# Minibinder variants against signal recognition particle 19 kDa protein

The target is the signal recognition particle 19 kDa protein from Euryarchaeota, or possibly one domain of it.

Target sequence: MKTIIWPVYIDSKKSRKEGRKIPKKEAVSSPSLSDISRAARKLNLSPKTENNKSFPGSWYDNSGRVIVERGEISKREILLKISNMIKGTRS

Starting binder sequence: NPKKSKSTAREIMRVIRKLLRMLASGKLDKKAIRKELVELKRLVKKYGDEDFVHDVSQDFIYLESPQLTAEEITIILTNDLEDMYRMLEKQ

Predicted complex (target, then binder):
């Protein structure tokens, strides 16, 4: 089963209204597509990056997105794992 | 007015499965899809799990966007269906 991951979902600089899906303290500042893709590969989620896509709520923002194979874990758990992996890489 | 009722969860899953069948048919009836999305929004709010309500409410922004393809909408709805199923199993 595929899921779509927008950088805004895990961005600590974004509000929940702007699209963040996890608590701010669980999120990471300004995650790049490369950060997300690398984390997803380490988690064996088979990531695919699409660079010229805009989050519907921010149509000017060509942030891109990452498509992952979520398997049997929840979307929220995937987002937390990716965010935590990026934090671990940055520290 | 009990939140997180199993009957409401089953209604949500039924509506999502109906939407997925409509999308799989390849004959997109926008009026019928819109009607089901309105019903889905009502049921999700009635279910009352704050994180799930928030998550699915953001998906409605996608589902109403002219920028999304039927394939993208199918991915979003399939993820919502799986998340609802897993929540129901935990009850």
């Amino acid at each position: 089963m595929k899921t779509i991951i927008w950088p805004v979902y895990i961005d600590s600089k974004k509000s929940r209204k702007e699209g963040r899906k996890i608590p701010k303290k669980e999120a990471v500042s300004s995650p790049s597509l490369s950060d997300i893709s690398r984390a997803a590969r380490k988690l064996n989620l088979s990531p695919k990056t699409e660079n010229n896509k805009s989050f519907p709520g921010s149509w000017y923002d060509n942030s891109g997105r990452v498509i992952v194979e979520r398997g049997e874990i929840s979307k929220r758990e995937i987002l937390l794992k990716i965010s935590n992996m990026i934090k671990g890489t940055r520290s | 007015n009990p939140k997180k009722s199993k009957s409401t969860a089953r209604e949500i899953m039924r509506v999502i499965r109906k939407l997925l069948r409509m999308l799989a048919s390849g004959k997109l009836d926008k009026k019928a899809i819109r009607k089901e999305l309105v019903e889905l929004k009502r049921l999700v709010k009635k279910y009352g799990d704050e994180d799930f309500v928030h998550d699915v409410s953001q998906d409605f922004i996608y589902l109403e966007s002219p920028q999304l393809t039927a394939e993208e909408i199918t991915i979003i709805l399939t993820n919502d269906l799986e998340d609802m199923y897993r929540m129901l199993e935990k009850q």

All structures and binding changes described here are computed predictions, not experimental observations.

## Contacts from binder helices 3 and 4

The swap D55N, in binder helix 3, is computed to be unfavorable. In the starting design, D55 forms salt bridges with target K21 and K75, and its backbone hydrogen-bonds to K21. Asparagine is similar in size but neutral, and the variant cannot be placed reliably on the target. The negative charge probably matters beside these lysines.

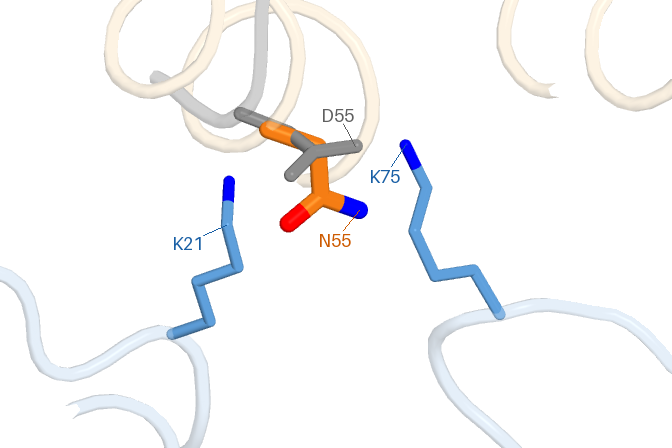
Binder swap D55N near target K21 and K75, with the old side chain in gray, the new one in orange and target residues in blue. Dashes in these pictures mark polar contacts in a single prediction; a bond that most other predictions lack is treated as absent in the text.

In helix 4, I75L is predicted to be harmless, with no clear gain. Leucine rests against the target's strand residues K2 and I4 just as isoleucine does, although binder N79 no longer packs against target R70. The two isomers seem to fill the space about equally well, and the starting design remains the running best.

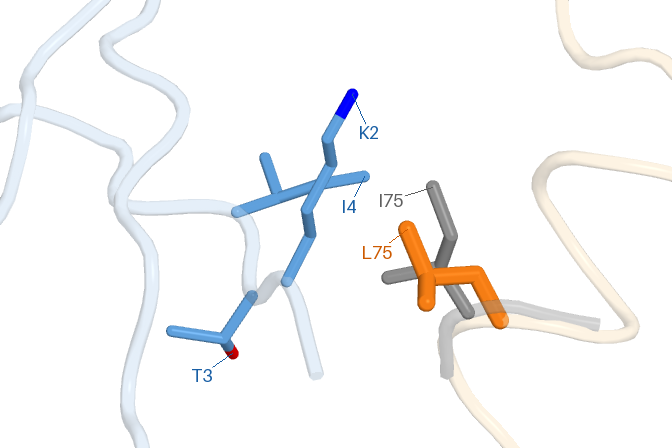
Binder swap I75L with target K2, T3 and I4.

With E72Q, also in helix 4, the design is expected to be a much weaker binder. Binder E72 forms a salt bridge with R65 on a target strand. Glutamine keeps the length but gives up the charge, and no trustworthy bound structure emerges, which suggests that the ion pair helps anchor the helix.

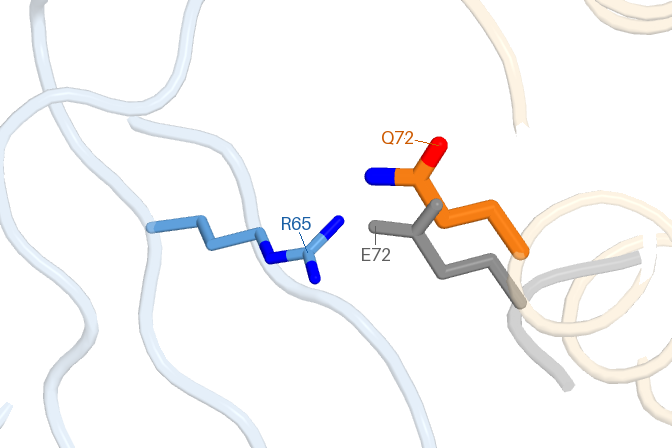
Binder swap E72Q beside target R65.

E72D is predicted to be helpful. Aspartate keeps the salt bridge with target R65 and also packs against target I4, perhaps because the shorter side chain draws the helix closer. Elsewhere, binder D51 gains a salt bridge with target R16, and binder D83 changes partners from target R70 to K75. This variant becomes the running best.

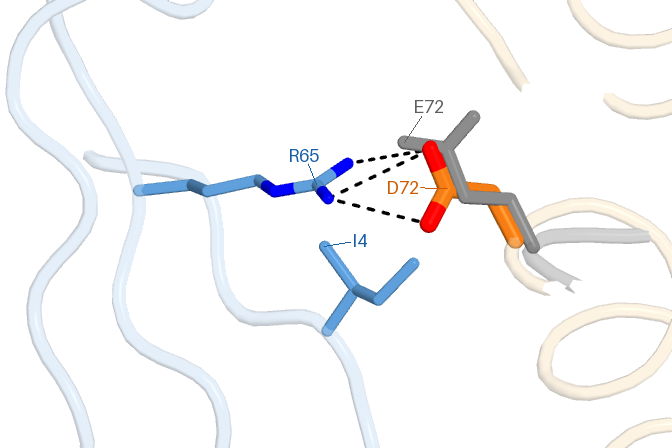
Binder swap E72D with target I4 and R65.

## Around the target's R16, K21 and R70

The helix 3 swap Q58L is computed to be favorable. In the running best, glutamine hydrogen-bonds to target K21, whereas leucine lies against target loop residues G19 and K21. A glycine and the hydrocarbon stem of a lysine plausibly offer a good surface for a nonpolar side chain. The salt bridge to K21 passes from binder D55 to D59, and binder Y62 gains a hydrogen bond to target W6. L58 joins D72 in the running best.

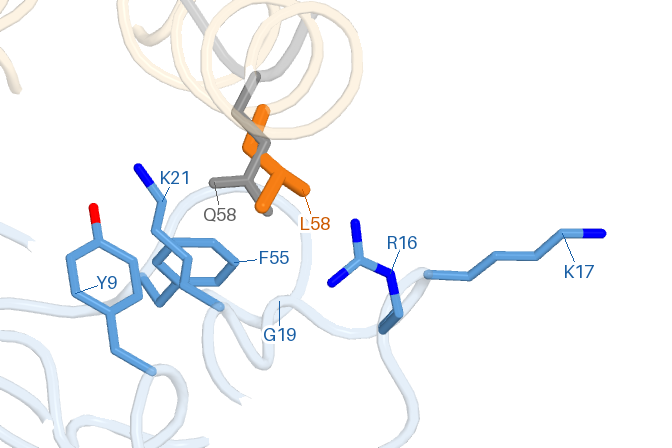
Binder swap Q58L among target Y9, R16, K17, G19, K21 and F55.

R86V, in helix 4, is predicted to be harmful. Binder R86 sits near the like charge of target R70, but it also hydrogen-bonds to the backbone of target E72 and packs against target S74. Valine makes no lasting contact, and binder Y62 loses touch with target W6. The arginine's reach apparently outweighs any repulsion.

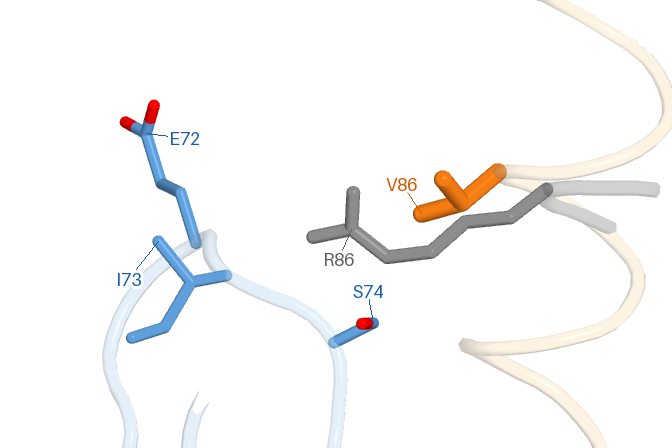
Binder swap R86V near target E72, I73 and S74.

H54Y, in helix 3, is expected to give a weaker binder. Histidine hydrogen-bonds to the backbone of target R16 and R20 and packs against R16. Tyrosine keeps all of this and extends the packing to R20 and K21, so the local contacts do not explain the result. The cost may lie elsewhere, since binder D59, E71 and E82 lose salt bridges with target K21, K2 and R70, respectively, though D55 regains its bridge to K21.

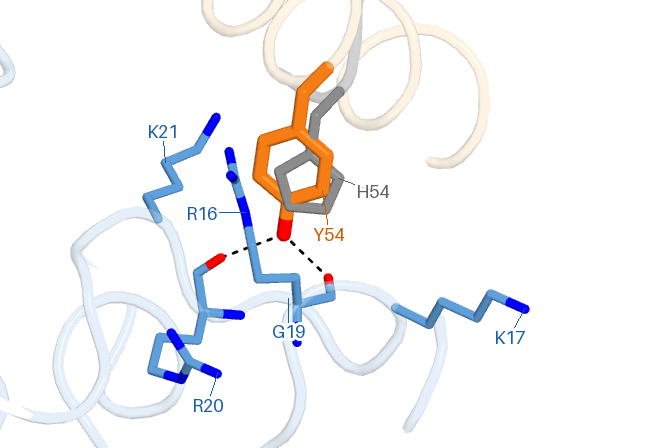
Binder swap H54Y with target R16, K17, G19, R20 and K21.

## The target's strands and its basic patch

D72N is computed to be strongly unfavorable. Binder N72 still hydrogen-bonds to target R65, but the salt bridge and the packing against target I4 are gone. Together with E72Q, this suggests that a neutral hydrogen bond cannot stand in for the charge pair.

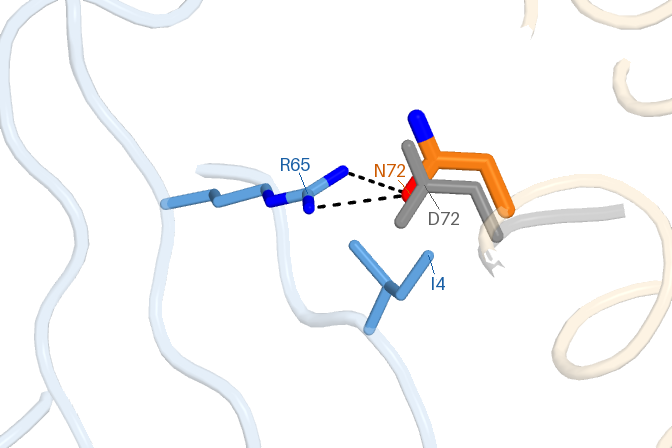
Binder swap D72N with target I4 and R65.

Further along helix 4, N79E is predicted to be very harmful. Asparagine hydrogen-bonds to target T3, R70 and the backbone of K2. Glutamate keeps the bond to T3 but trades the others for a hydrogen bond to the backbone of target I4 and a salt bridge with target K75, while binder D83 loses its own bridge to that lysine. Asparagine's short amide can both donate and accept hydrogen bonds, and it probably fits this strand edge better than a longer acid.

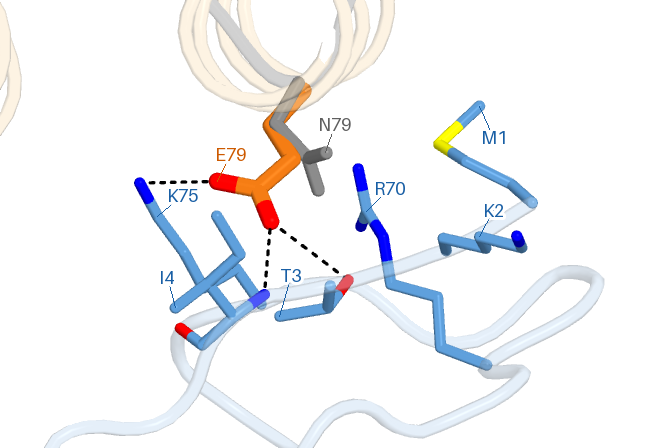
Binder swap N79E among target M1, K2, T3, I4, R70 and K75.

The H54S variant is expected to be a weaker binder. Serine only grazes target R16 and loses histidine's hydrogen bonds to the backbone of target R16 and R20. It is probably too short, but since tyrosine also falls behind, reach alone cannot account for the preference for histidine.

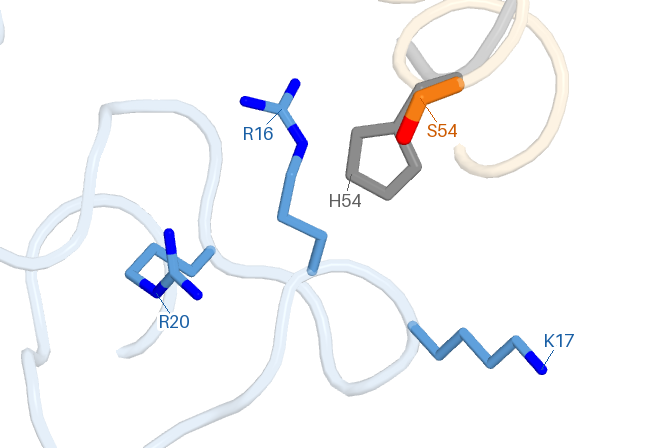
Binder swap H54S near target R16, K17 and R20.

D55K is computed to be highly unfavorable. In the running best, binder D55 packs against target K21, and with lysine in its place the modelled binding arrangement becomes uncertain. Repulsion from the target's basic residues is a likely cause, consistent with charge reversal costing more here than neutralization did in the starting design.

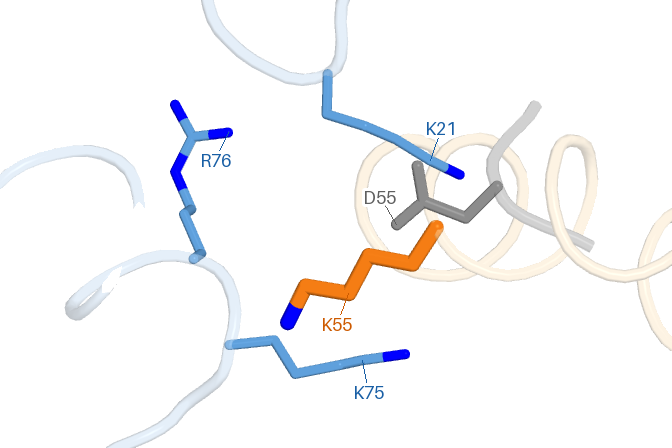
Binder swap D55K near target K21, K75 and R76.

I75T is predicted to be harmful. Binder I75 now lies across target K2, T3 and I4, while threonine touches K2 and I4 but not T3. Smaller and more polar, it probably covers the strand less effectively than isoleucine or leucine.

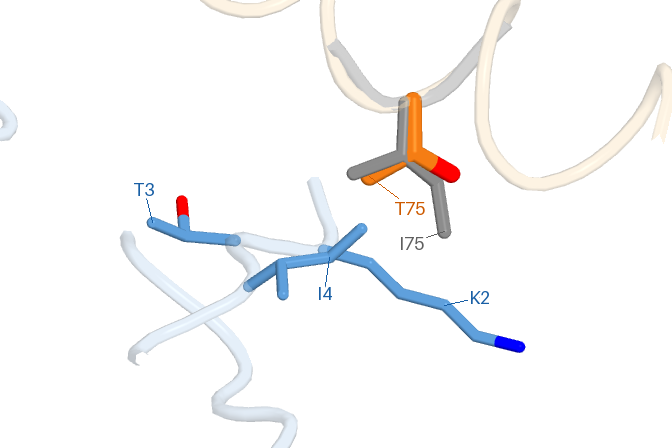
Binder swap I75T with target K2, T3 and I4.

## The target's P56 loop and helical residues

S65L, in the loop after binder helix 3, is computed to be unfavorable. Serine and leucine both rest on target P56, so the larger side chain finds no new partner. Contacts shift along helix 3, where H54 loses its hydrogen bond to the backbone of target R20 and L58 leaves target G19. The extra bulk may nudge the helix out of position.

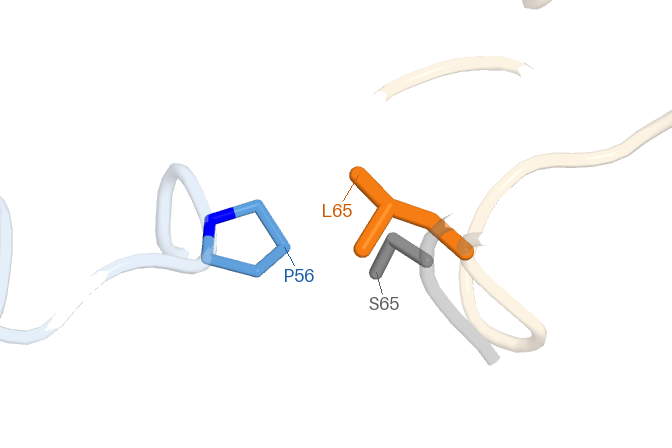
Binder swap S65L beside target P56.

The helix 3 swap D51E is predicted to be harmless but no improvement. Aspartate forms a salt bridge with target R16, and the longer glutamate pairs with target R76 instead. Either arginine seems an adequate partner, and the running best keeps D51.

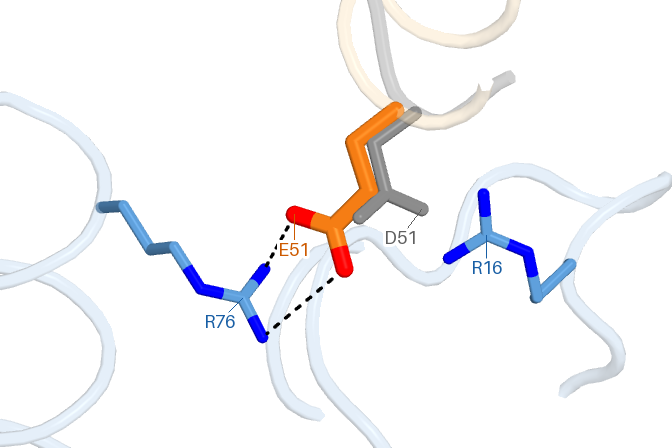
Binder swap D51E with target R16 and R76.

## The face of binder helix 4

D72A is expected to make a far weaker binder. Alanine has no carboxylate to pair with target R65 and less bulk to set against target I4, and the prediction does not settle on a dependable complex. As with both amides, losing the charge is the likely explanation.

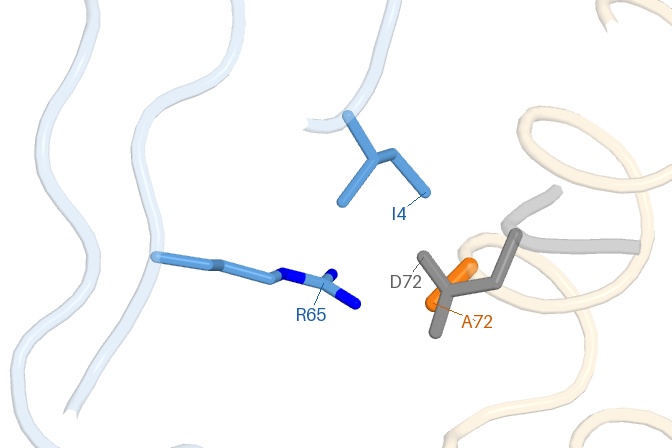
Binder swap D72A, laid onto the earlier design's pose, with target I4 and R65.

I75F is computed to be strongly unfavorable. It replaces the isoleucine lying on target K2, T3 and I4 with a rigid aromatic ring, and how the variant would sit on the target is unclear. Since leucine is tolerated, the ring is probably too large or the wrong shape for this spot.

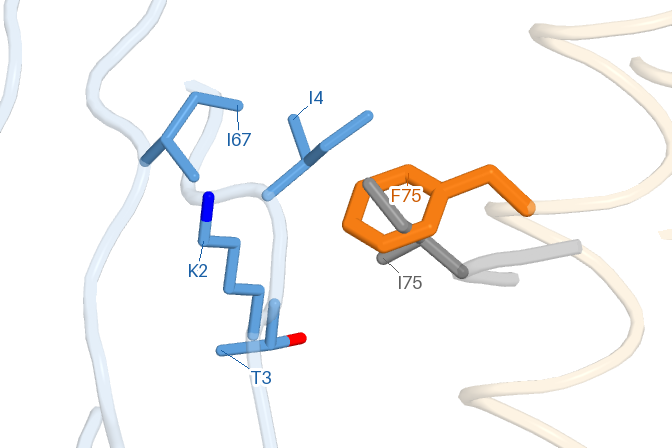
Binder swap I75F near target K2, T3, I4 and I67.

I76E is predicted to be very helpful. Binder I76 makes only marginal contact with target I4. Glutamate packs against I4, hydrogen-bonds to target W6 and Y9, and forms a salt bridge with target K75. The tryptophan NH, tyrosine hydroxyl and lysine amine all suit a carboxylate, which likely explains the gain. Binder D55 also forms salt bridges with target R16 and K21, while H54 loses its hydrogen bond to the backbone of target R20. This variant becomes the running best.

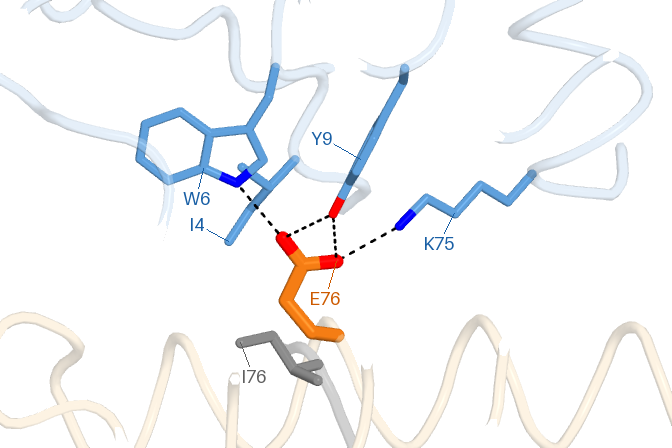
Binder swap I76E with target I4, W6, Y9 and K75.

## The resulting interface

The best design overall carries E72D, Q58L and I76E. It is expected to be a much stronger binder than the starting design, and its interface is modelled with confidence.

Final binder sequence: NPKKSKSTAREIMRVIRKLLRMLASGKLDKKAIRKELVELKRLVKKYGDEDFVHDVSLDFIYLESPQLTAEDITIELTNDLEDMYRMLEKQ

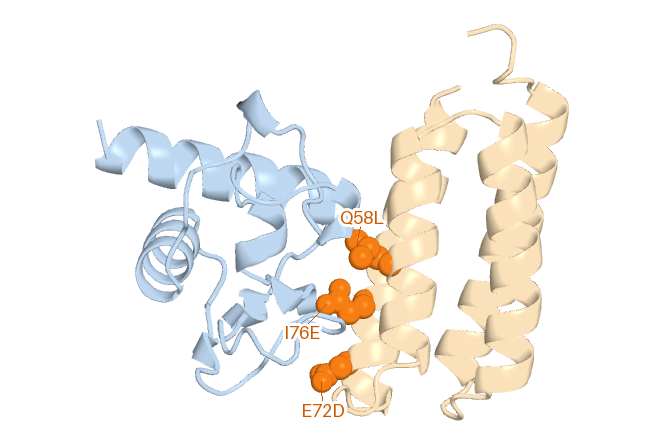
The final complex, with the target in pale blue, the binder in pale orange and side chains that differ from the start as orange spheres.

## What this target wants from a binder

The predictions favor well-placed acids on binder helices 3 and 4, facing a largely basic target surface. Binder position 72 needs a negative charge for target R65, with aspartate preferred to glutamate. Glutamate at binder position 76 reaches target W6, Y9 and K75. Aspartate is favored at binder position 55, beside target R16 and K21, while position 51 accepts either acid.

For packing, the predictions favor leucine at binder position 58, against target G19 and K21, and isoleucine or leucine at position 75, over the target's K2 to I4 strand. They also favor keeping binder H54 against target R16, N79 at target T3, the small S65 on target P56, and the long R86 by target S74.

The swaps computed to weaken binding show what to avoid in the binder: a neutral residue at 72, a neutral amide or positive charge at 55, threonine or phenylalanine at 75, tyrosine or serine at 54, leucine at 65 and valine at 86. Even on this basic surface, an added acid can be unfavorable, as at position 79, where it disrupts existing hydrogen bonds.